The target, a winged helix-turn-helix transcriptional regulator from Actinomycetes (possibly one domain of it): MNDENPQLAPYAAVSLIFSALSNPARSAIVHRLTESPCYVGELVEHLELSQPLVSQHLKVLRQANLVQAVRHGRQSRYQLMDEHVTHLFLDALHHTHEHAAQDREEELHDDDSVES

The starting binder, an antibody Fv: VH: DVQLQESGPSLVKPSQTLSLTCSVTGDPISVNQWSWIRKFPGNRLEYMGFVKNNGNTYYNPSLKSRISITRDTSKNQYYLDLNSVTTEDTATYYCANLFLGYWGQGTLVTVSA VL: DIVLTQSPATLSVTPGNSVSLSCRASQSVSIYLHWYQQKSHESPRLLIKYASKLESGIPSRFSGSGSGTDFTLSINSVETEDFGMYFCQQSLDYPRTFGGGTKLEIK

Backbone model:
């Protein structure tokens, strides 16, 4: 079925990016790759996930153009596709931390006035 | 594992073109984004521009009419050409990948008659 | 261009004491602020990226904080190898820009 709503068609590619990131394991992989490129084994160790599962997640991320593999000798090293992916993810993460920190700060102020 | 090394003349006369080469080992330059940065006397750093994995370039507007950054993926090298130099272009020139934090050693280029 | 203003320009410290270096941006750069060390005759060395992430191989006495326009690099218990220049750099927008630097020197 190729009859997509033309008002929505321009958003298909960006929707795939967010779909790929809607999984906590894939988000954790992207977060780790914001720090430095990684081999699959390093991601396995860091995330404490099985290698088949990490490889499956990397495939999903690669198909969404969020990560790329760079050949380094006998192994491939994974990195984020570009700095736009880094900014997208870190902006989202920073947003969640600001709200969590603000909520915690407000609770501490209220709790500091607690009598007992 | 990734290393960058600048090479080229250390002395260039005013009005000539400054041409530098960055040789990259450890990663292919067809991946990532590769930049030129210069440090003037007095420790001011200026971002000059980049060439990225698809061959597209960005040039700092302050240099746009004078700067060209190109690459040769078969040699794993990228290049800086800065036209019509003056003594104000005297600086240490670095090649770099700022995304991954890699810098060359830098090469001092003096522009003097 | 986003202007990064570093202060102080020079900071004299006795080894063993702790210091903080300031970088202020002319507009918000969110967390896209990085810190470099550069010693005489060396290339810049990345210390901290994205405001607070310590680069691999950098001693834990270095730390970074801040977001938006105000950023701080802290060095806990300065060692003699830490003397040199420190630069901040923003990666929110092009051209990338650098602060004017802070020289850390022995008191």
């Amino acid at each position: 079925m190729n009859d997509e709503n033309p008002q929505l068609a321009p958003y298909a590619a960006v929707s795939l990016i967010f779909s790929a990131l809607s999984n906590p394991a894939r988000s954790a992989i992207v977060h780790r790759l914001t720090e430095s490129p990684c081999y699959v084994g390093e991601l396995v160790e860091h995330l404490e996930l099985s290698q088949p599962l990490v490889s499956q997640h990397l495939k999903v991320l690669r198909q969404a153009n969020l990560v790329q593999a760079v050949r380094h000798g006998r192994q491939s090293r994974y990195q984020l596709m570009d700095e736009h992916v880094t900014h997208l993810f870190l902006d989202a993460l920073h947003h969640t931390h600001e709200h969590a920190a603000q909520d915690r700060e407000e609770e501490l102020h209220d709790d500091d006035s607690v009598e007992s | 594992d990734v290393q960058l090394q600048e090479s080229g003349p250390s002395l260039v006369k005013p009005s000539q073109t400054l041409s530098l080469t960055c040789s990259v080992t450890g990663d292919p330059i067809s991946v990532n984004q590769w930049s030129w940065i210069r440090k003037f006397p007095g420790n001011r750093l200026e971002y000059m521009g980049f060439v990225k994995n698809n061959g597209n370039t960005y040039y700092n507007p302050s240099l746009k009419s004078r700067i060209s950054i190109t690459r040769d993926t078969s040699k794993n090298q990228y290049y800086l050409d800065l036209n019509s130099v003056t003594t104000e272009d005297t600086a240490t020139y670095y090649c770099a990948n700022l995304f991954l934090g890699y810098w060359g050693q830098g090469t001092l280029v003096t522009v003097s008659a | 261009d986003i202007v990064l203003t570093q202060s102080p320009a020079t900071l004299s410290v006795t080894p063993g004491n702790s210091v903080s270096l300031s970088c202020r941006a002319s507009q918000s750069v969110s967390i896209y602020l990085h810190w470099y060390q550069q010693k005489s005759h060396e290339s810049p060395r990345l210390l901290i990226k994205y405001a607070s992430k310590l680069e691999s191989g950098i001693p834990s006495r270095f730390s970074g904080s801040g977001s938006g326009t105000d950023f701080t690099l802290s060095i806990n218990s300065v060692e003699t190898e830490d003397f040199g220049m420190y630069f901040c750099q923003q990666s929110l927008d092009y051209p990338r820009t650098f602060g004017g630097g802070t020289k850390l020197e022995i008191k």

The site spans helical residues Leu33 to Glu35 and Glu83 to His94, strand residues between Gln68 and Leu80, and adjoining loops. Binder residues are marked HC (heavy chain) or LC (light chain), numbered sequentially along each; unmarked residues are the target's. All structures and binding outcomes here are computational estimates, and none has been measured.

## Candidate 1

Q: HC Asn53 in CDR-H2 has no steady contact, and HC Leu100 in CDR-H3 rests on Pro37. How is binding affected by HC Asn53 to Arg with HC Leu100 to Tyr?

A: Positively, the prediction says, so this becomes the working design. HC Arg53 packs against Met81 and hydrogen-bonds to its backbone, while HC Tyr100 keeps Pro37. HC Val31 gains backbone hydrogen bonds to Gln68 and Gln79, though HC Pro28 slips off Val70. Arginine's reach may help, but neither substitution is tested alone.

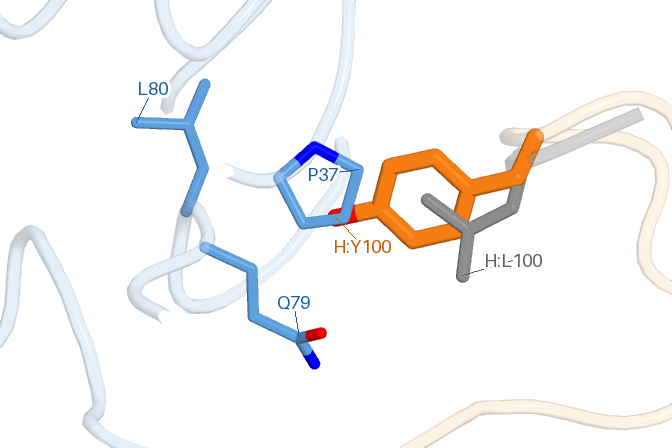
HC Leu100 to Tyr near Pro37, Gln79 and Leu80, with the old side chain gray, the new one orange and target residues blue. Dashes in these pictures mark polar contacts in a single prediction; a bond that most other predictions lack is treated as absent in the text.

## Candidate 2

Q: In CDR-H1, HC Asp27 forms a salt bridge with Arg77, and HC Val31 contacts Gln68, Val70 and Gln79. Is binding worse or better with HC Asp27 to Gln and HC Val31 to Ser?

A: Worse, as modelled. Neutral HC Gln27 finds no steady partner, HC Ser31 loses Gln68, and HC Asn32 releases Gln79. Losing the charge pair probably contributes.

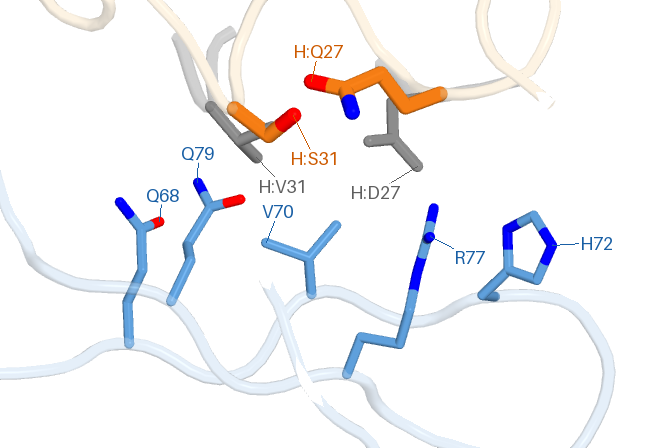
HC Asp27 to Gln and HC Val31 to Ser near Gln68, Val70 and Arg77.

## Candidate 3

Q: HC Val31 sits on Val70, HC Arg53 holds Met81, and the backbone of LC Ser91 in CDR-L3 bonds to His87. Claim: a candidate with HC Val31 to Ile, HC Arg53 to Ile and LC Ser91 to Thr binds about as well as the working design. True or false?

A: False; it is predicted to bind worse. No reliable placement emerges, so contacts cannot explain why.

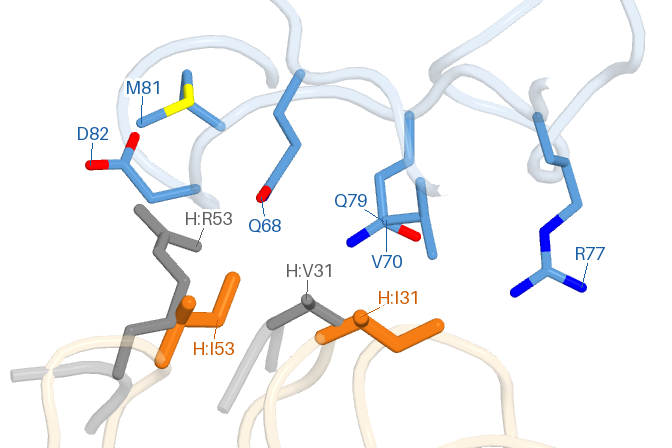
HC Val31 to Ile and HC Arg53 to Ile near Val70, Gln79 and Met81.

## Candidate 4

Q: HC Phe99 in CDR-H3 lies against Glu83 and Thr86, LC Lys53 in CDR-L2 salt-bridges Glu35, and LC Leu92 grazes His87. Suppose HC Phe99 to Met, LC Lys53 to Thr and LC Leu92 to Lys are introduced. What happens?

A: Predicted binding improves greatly, and all three carry forward. HC Met99 settles against Leu80, Asp82 and Glu83, perhaps because a flexible chain fits there better than a ring. LC Thr53 touches Glu35 without the salt bridge, and LC Lys92 remains peripheral.

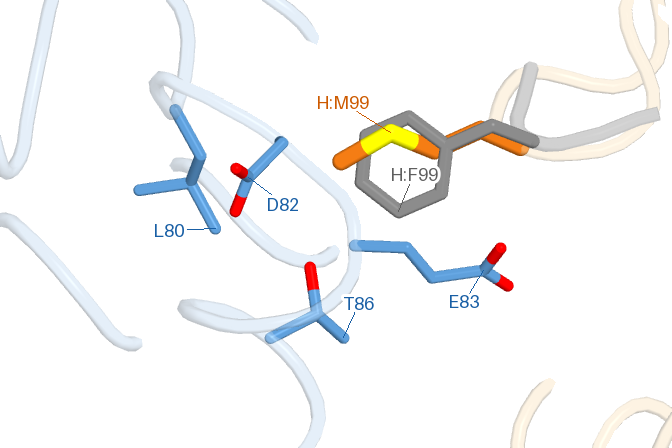
HC Phe99 to Met near Leu80, Asp82, Glu83 and Thr86.

## Candidate 5

Q: The backbone of HC Gly26 bonds to His72, HC Lys52 has no steady partner, and LC Glu55 brushes Glu35. Would HC Gly26 to Glu, HC Lys52 to Asp and LC Glu55 to Gln hurt binding?

A: No, they are expected to help, and they join the working design. HC Glu26 now packs on His72, while HC Asp52 stays unengaged. LC Lys49 and LC Tyr50 gain contact with Thr34. LC Gln55 still only brushes Glu35, but may ease repulsion there.

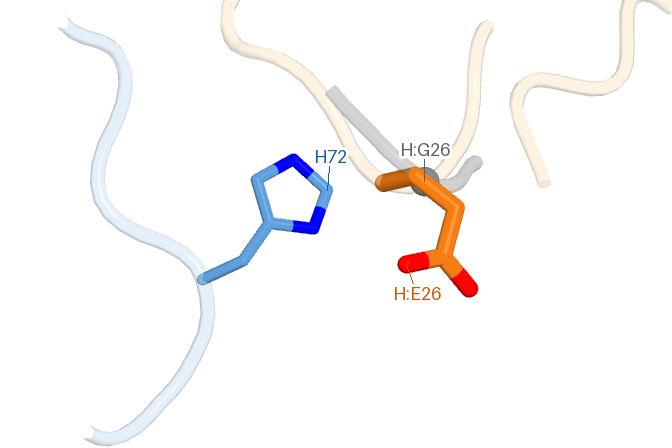
HC Gly26 to Glu beside His72.

## Candidate 6

Q: HC Asn32 hydrogen-bonds to Gln79, HC Tyr100 covers Ser36 and Pro37, and LC Ser30 skims His94. How is binding affected by HC Asn32 to Gln, HC Tyr100 to Phe and LC Ser30 to Ala?

A: Negatively, by prediction, so the working design stands. HC Gln32 keeps Gln79, but HC Phe100 loses Ser36, and HC Asp27 loses its bond to His72. Tyrosine's hydroxyl may help it span this loop.

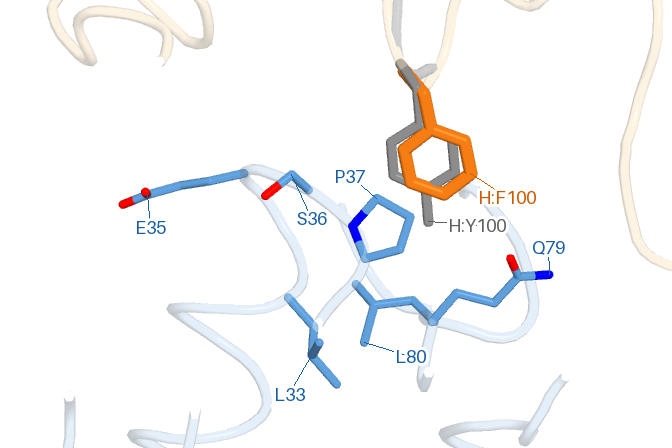
HC Tyr100 to Phe near Ser36 and Pro37.

## Candidate 7

Q: HC Pro28 grazes Val70, HC Tyr100 covers Ser36 and Pro37, and LC Arg96 salt-bridges Glu83. Is binding worse or better with HC Pro28 to Lys, HC Tyr100 to Ala and LC Arg96 to Tyr?

A: Much worse in the model. HC Lys28 and HC Ala100 hold nothing steadily, and LC Tyr96 hardly reaches Glu83. The binder shifts, pulling HC Asp27 from His72 and Arg77, and HC Met99 from Leu80. Removing bulk and charge together probably unseats it.

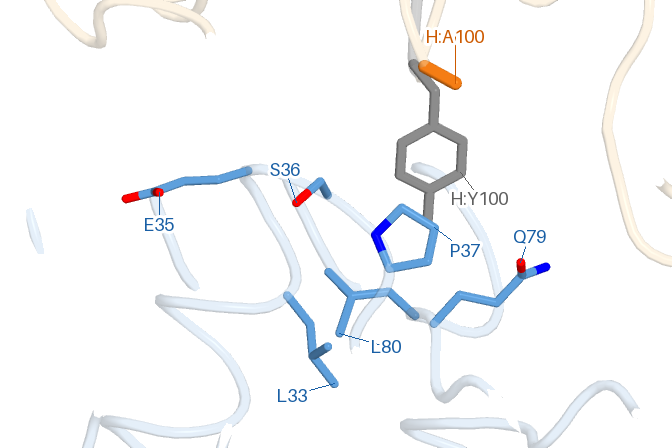
HC Tyr100 to Ala near Ser36 and Pro37.

## Candidate 8

Q: HC Val31 sits on Val70, HC Arg53 now contacts Gln68 and Met81, and LC Tyr50 spans Thr34, Thr86 and Leu90. Claim: HC Val31 to Gln, HC Arg53 to Ser and LC Tyr50 to Ile leave binding about equal. True or false?

A: False; computed binding is far weaker. HC Gln31 trades its old contacts for packing on Gln68 and a bond to Ala69's backbone. HC Ser53 loses contact, and LC Ile50 keeps only Leu90. Both seem too short to replace their predecessors.

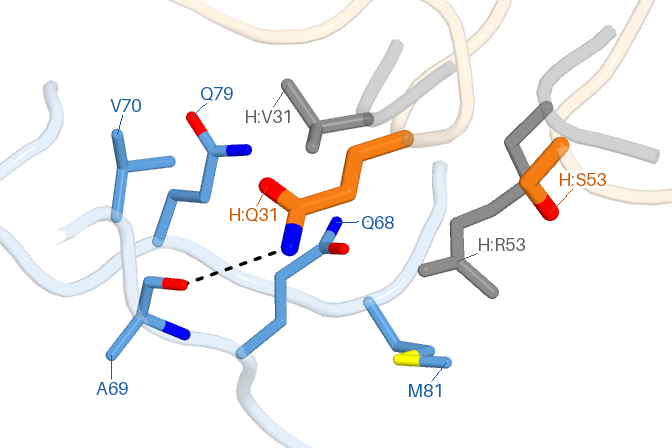
HC Val31 to Gln and HC Arg53 to Ser near Gln68, Ala69, Val70 and Met81.

## Candidate 9

Q: HC Pro28 grazes Val70, HC Asn32 bonds to Gln79, and LC Tyr50 spans Thr34, Thr86 and Leu90. Suppose HC Pro28 to Glu, HC Asn32 to Lys and LC Tyr50 to Val go in. What happens?

A: Binding is expected to weaken. HC Lys32 keeps Gln79, and HC Glu26 gains a bond to His72, but HC Asp27 loses His72 and Arg77. LC Val50, like isoleucine, reaches only Leu90, suggesting that bridging these helices takes a broad ring.

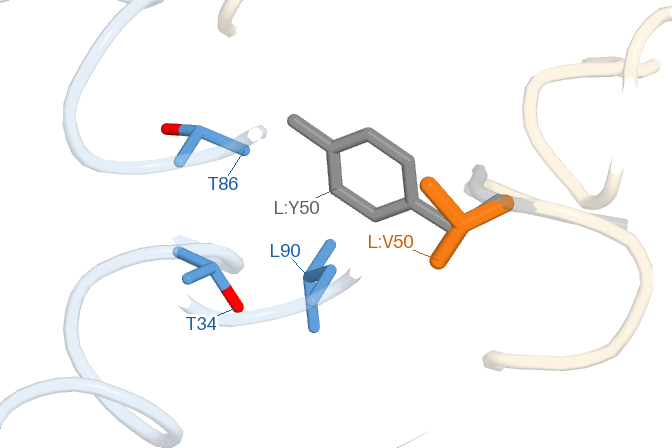
LC Tyr50 to Val near Thr34, Thr86 and Leu90.

## Candidate 10

Q: HC Met99 nestles against Leu80, Asp82 and Glu83, HC Tyr102 brushes Pro37, and LC Lys92 brushes His87. Would HC Met99 to Arg, HC Tyr102 to Phe and LC Lys92 to Gln hurt binding?

A: Yes, they are predicted to hurt. Yet HC Arg99 keeps the packing, salt-bridges Glu83 and bonds to Leu80's backbone, while HC Phe102 gives up only a faint touch. The contacts do not explain this; burying a charge may cost more than it returns.

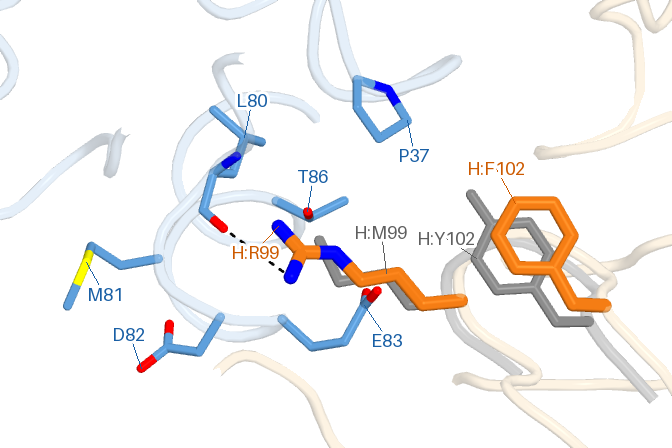
HC Met99 to Arg and HC Tyr102 to Phe near Pro37, Leu80 and Glu83.

## Candidate 11

Q: HC Arg53 holds Gln68 and Met81, LC Ser91 bonds to His87, and LC Lys92 grazes it. How is binding affected by HC Arg53 to Phe, LC Ser91 to Arg and LC Lys92 to Leu?

A: Very negatively, as computed. HC Phe53 packs on Met81 and Asp82 but cannot bond to Gln68. LC Arg91 adds a salt bridge to Glu83, while HC Val31 and LC Lys49 lose hydrogen bonds. The new contacts apparently cannot offset those losses.

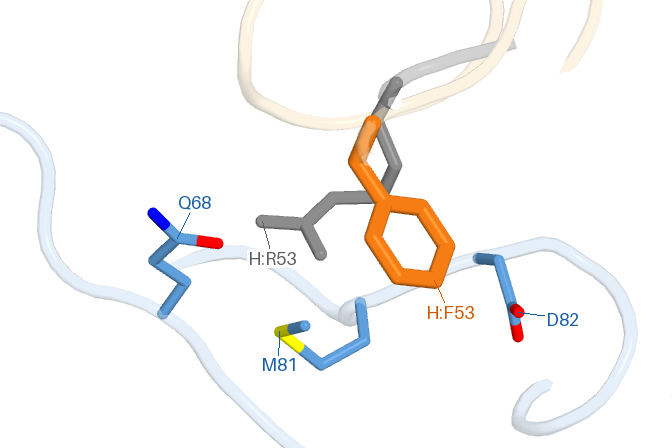
HC Arg53 to Phe near Gln68, Met81 and Asp82.

## Candidate 12

Q: HC Val31 sits on Val70, HC Arg53 holds Gln68 and Met81, and HC Tyr102 skims Pro37. Is binding worse or better with HC Val31 to Phe, HC Arg53 to Asp and HC Tyr102 to Arg?

A: Far worse, by prediction, with no dependable structure to inspect. The ring might crowd Val70, and the new acid might repel Asp82.

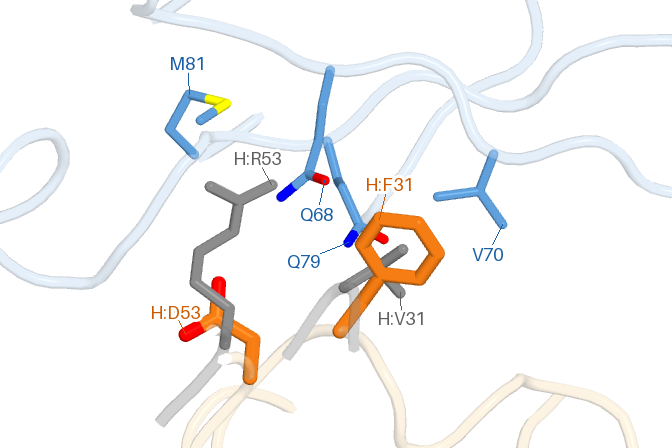
HC Val31 to Phe and HC Arg53 to Asp near Gln68, Val70 and Met81.

## Candidate 13

Q: HC Tyr100 covers Ser36 and Pro37, LC Ile31 in CDR-L1 packs on Leu90 and His94, and LC Tyr94 grazes Glu83. Claim: HC Tyr100 to Asp, LC Ile31 to Glu and LC Tyr94 to Gly leave binding about equal. True or false?

A: False; modelled binding drops sharply, and the binder's position is uncertain. Acids plausibly make poor replacements for packing residues on a surface that already carries Glu35 and Asp91.

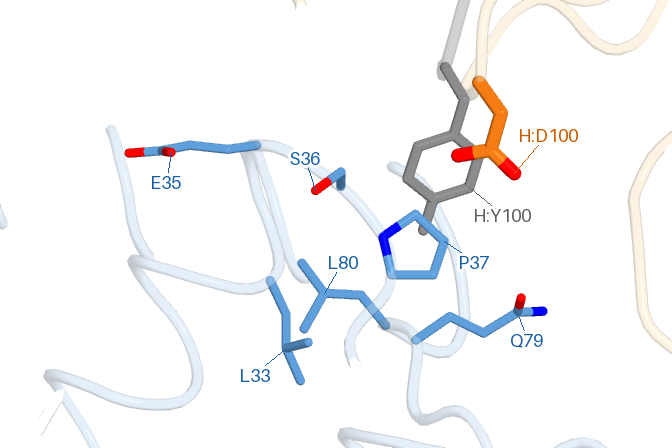
HC Tyr100 to Asp near Glu35, Ser36 and Pro37.

## Candidate 14

Q: HC Asp27 contacts Val70, His72 and Arg77, HC Asn32 bonds to Gln79, and LC Arg96 pairs with Glu83. Suppose HC Asp27 to Glu, HC Asn32 to Ala and LC Arg96 to Leu are made. What happens?

A: Predicted binding weakens. HC Glu27 keeps only Arg77, and HC Ala32 and LC Leu96 lose their partners. HC Tyr100 picks up Leu33, Glu35 and Gln79, seemingly too little to repay the lost polar contacts.

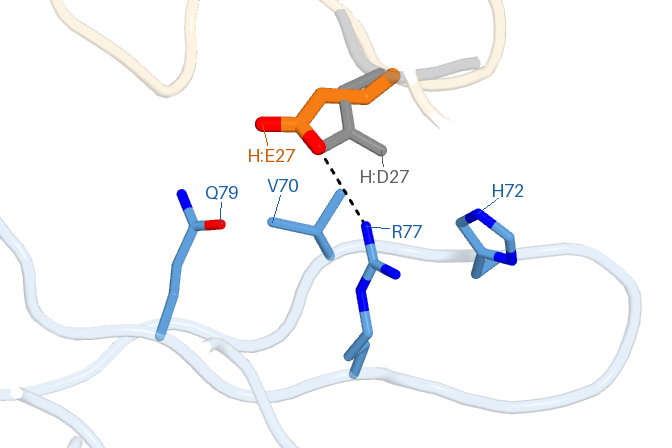
HC Asp27 to Glu near Val70, His72 and Arg77.

## Candidate 15

Q: HC Tyr100 covers Ser36 and Pro37, LC Ser91 bonds to His87, and LC Lys92 brushes it. Would HC Tyr100 to Met, LC Ser91 to Arg and LC Lys92 to Ala hurt binding?

A: Yes, the model expects so. HC Met100 exchanges Ser36 for Gln79, and LC Arg91 exchanges His87 for a salt bridge with Glu83. Bonds from HC Val31 to Gln79 and LC Lys49 to Thr34 vanish, as with the earlier LC Arg91, whose bulk may disturb the fit.

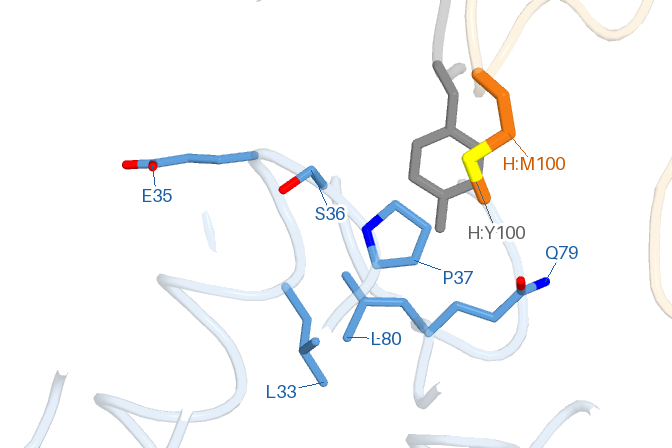
HC Tyr100 to Met near Ser36, Pro37 and Gln79.

## Candidate 16

Q: HC Arg53 holds Gln68 and Met81, HC Tyr100 covers Ser36 and Pro37, and LC Ile31 meets Leu90 and His94. How is binding affected by HC Arg53 to Phe, HC Tyr100 to Glu and LC Ile31 to Gln?

A: Very negatively, in the prediction. HC Phe53 touches only Asp82, and HC Glu100 only Pro37. LC Gln31 bonds to Leu90's backbone but loses His94. HC Val31 again loses its backbone bonds, hinting that HC Arg53 helps support them.

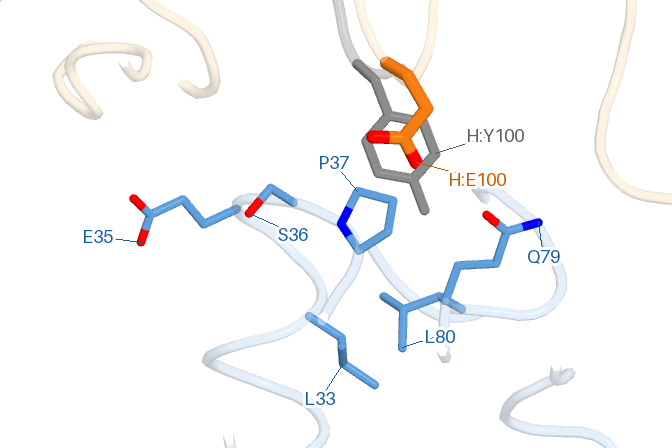
HC Tyr100 to Glu near Glu35, Ser36 and Pro37.

## What the target wants

The best design overall is candidate 5: VH: DVQLQESGPSLVKPSQTLSLTCSVTEDPISVNQWSWIRKFPGNRLEYMGFVDRNGNTYYNPSLKSRISITRDTSKNQYYLDLNSVTTEDTATYYCANLMYGYWGQGTLVTVSA VL: DIVLTQSPATLSVTPGNSVSLSCRASQSVSIYLHWYQQKSHESPRLLIKYASTLQSGIPSRFSGSGSGTDFTLSINSVETEDFGMYFCQQSKDYPRTFGGGTKLEIK

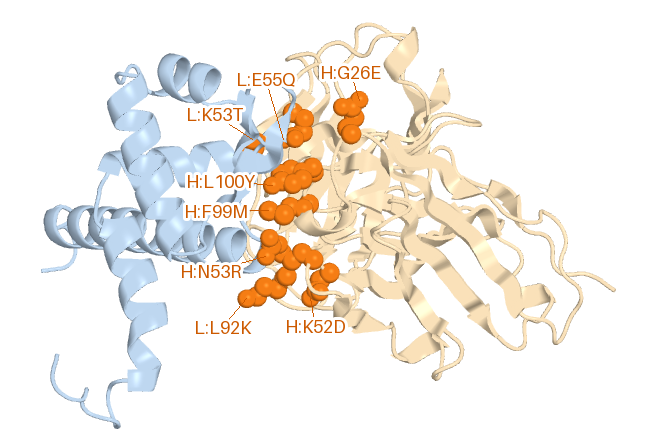
The whole final complex, with the target pale blue, the binder pale orange and side chains that differ from the start as orange spheres.

This design keeps the substitutions from candidates 1, 4 and 5, has a confidently modelled interface and is predicted to bind far better than the start. Because substitutions come in groups, individual preferences remain inferences.

Along the strands, the predictions favor a short acid at HC 27 for His72 and Arg77, compact valine at HC 31 on Val70, asparagine at HC 32 for Gln79, and a long hydrogen-bond donor, arginine, at HC 53 for Gln68 and Met81. In CDR-H3 they favor flexible, uncharged methionine at HC 99 and tyrosine at HC 100 over Ser36 and Pro37.

Along the helices, they favor hydrophobic isoleucine at LC 31, tyrosine at LC 50, small serine at LC 91 and arginine at LC 96 for Glu83. LC Tyr32, against His87, Leu90 and Asp91, and LC Lys49, bonded to the Thr34 and Glu35 backbone, also carry the interface but are never varied.

The predictions argue against shrinking the contacting tyrosines, enlarging HC Val31, putting acids at HC 53, HC 100 or LC 31, and adding arginine at HC 99 or LC 91 merely to gain another salt bridge with Glu83.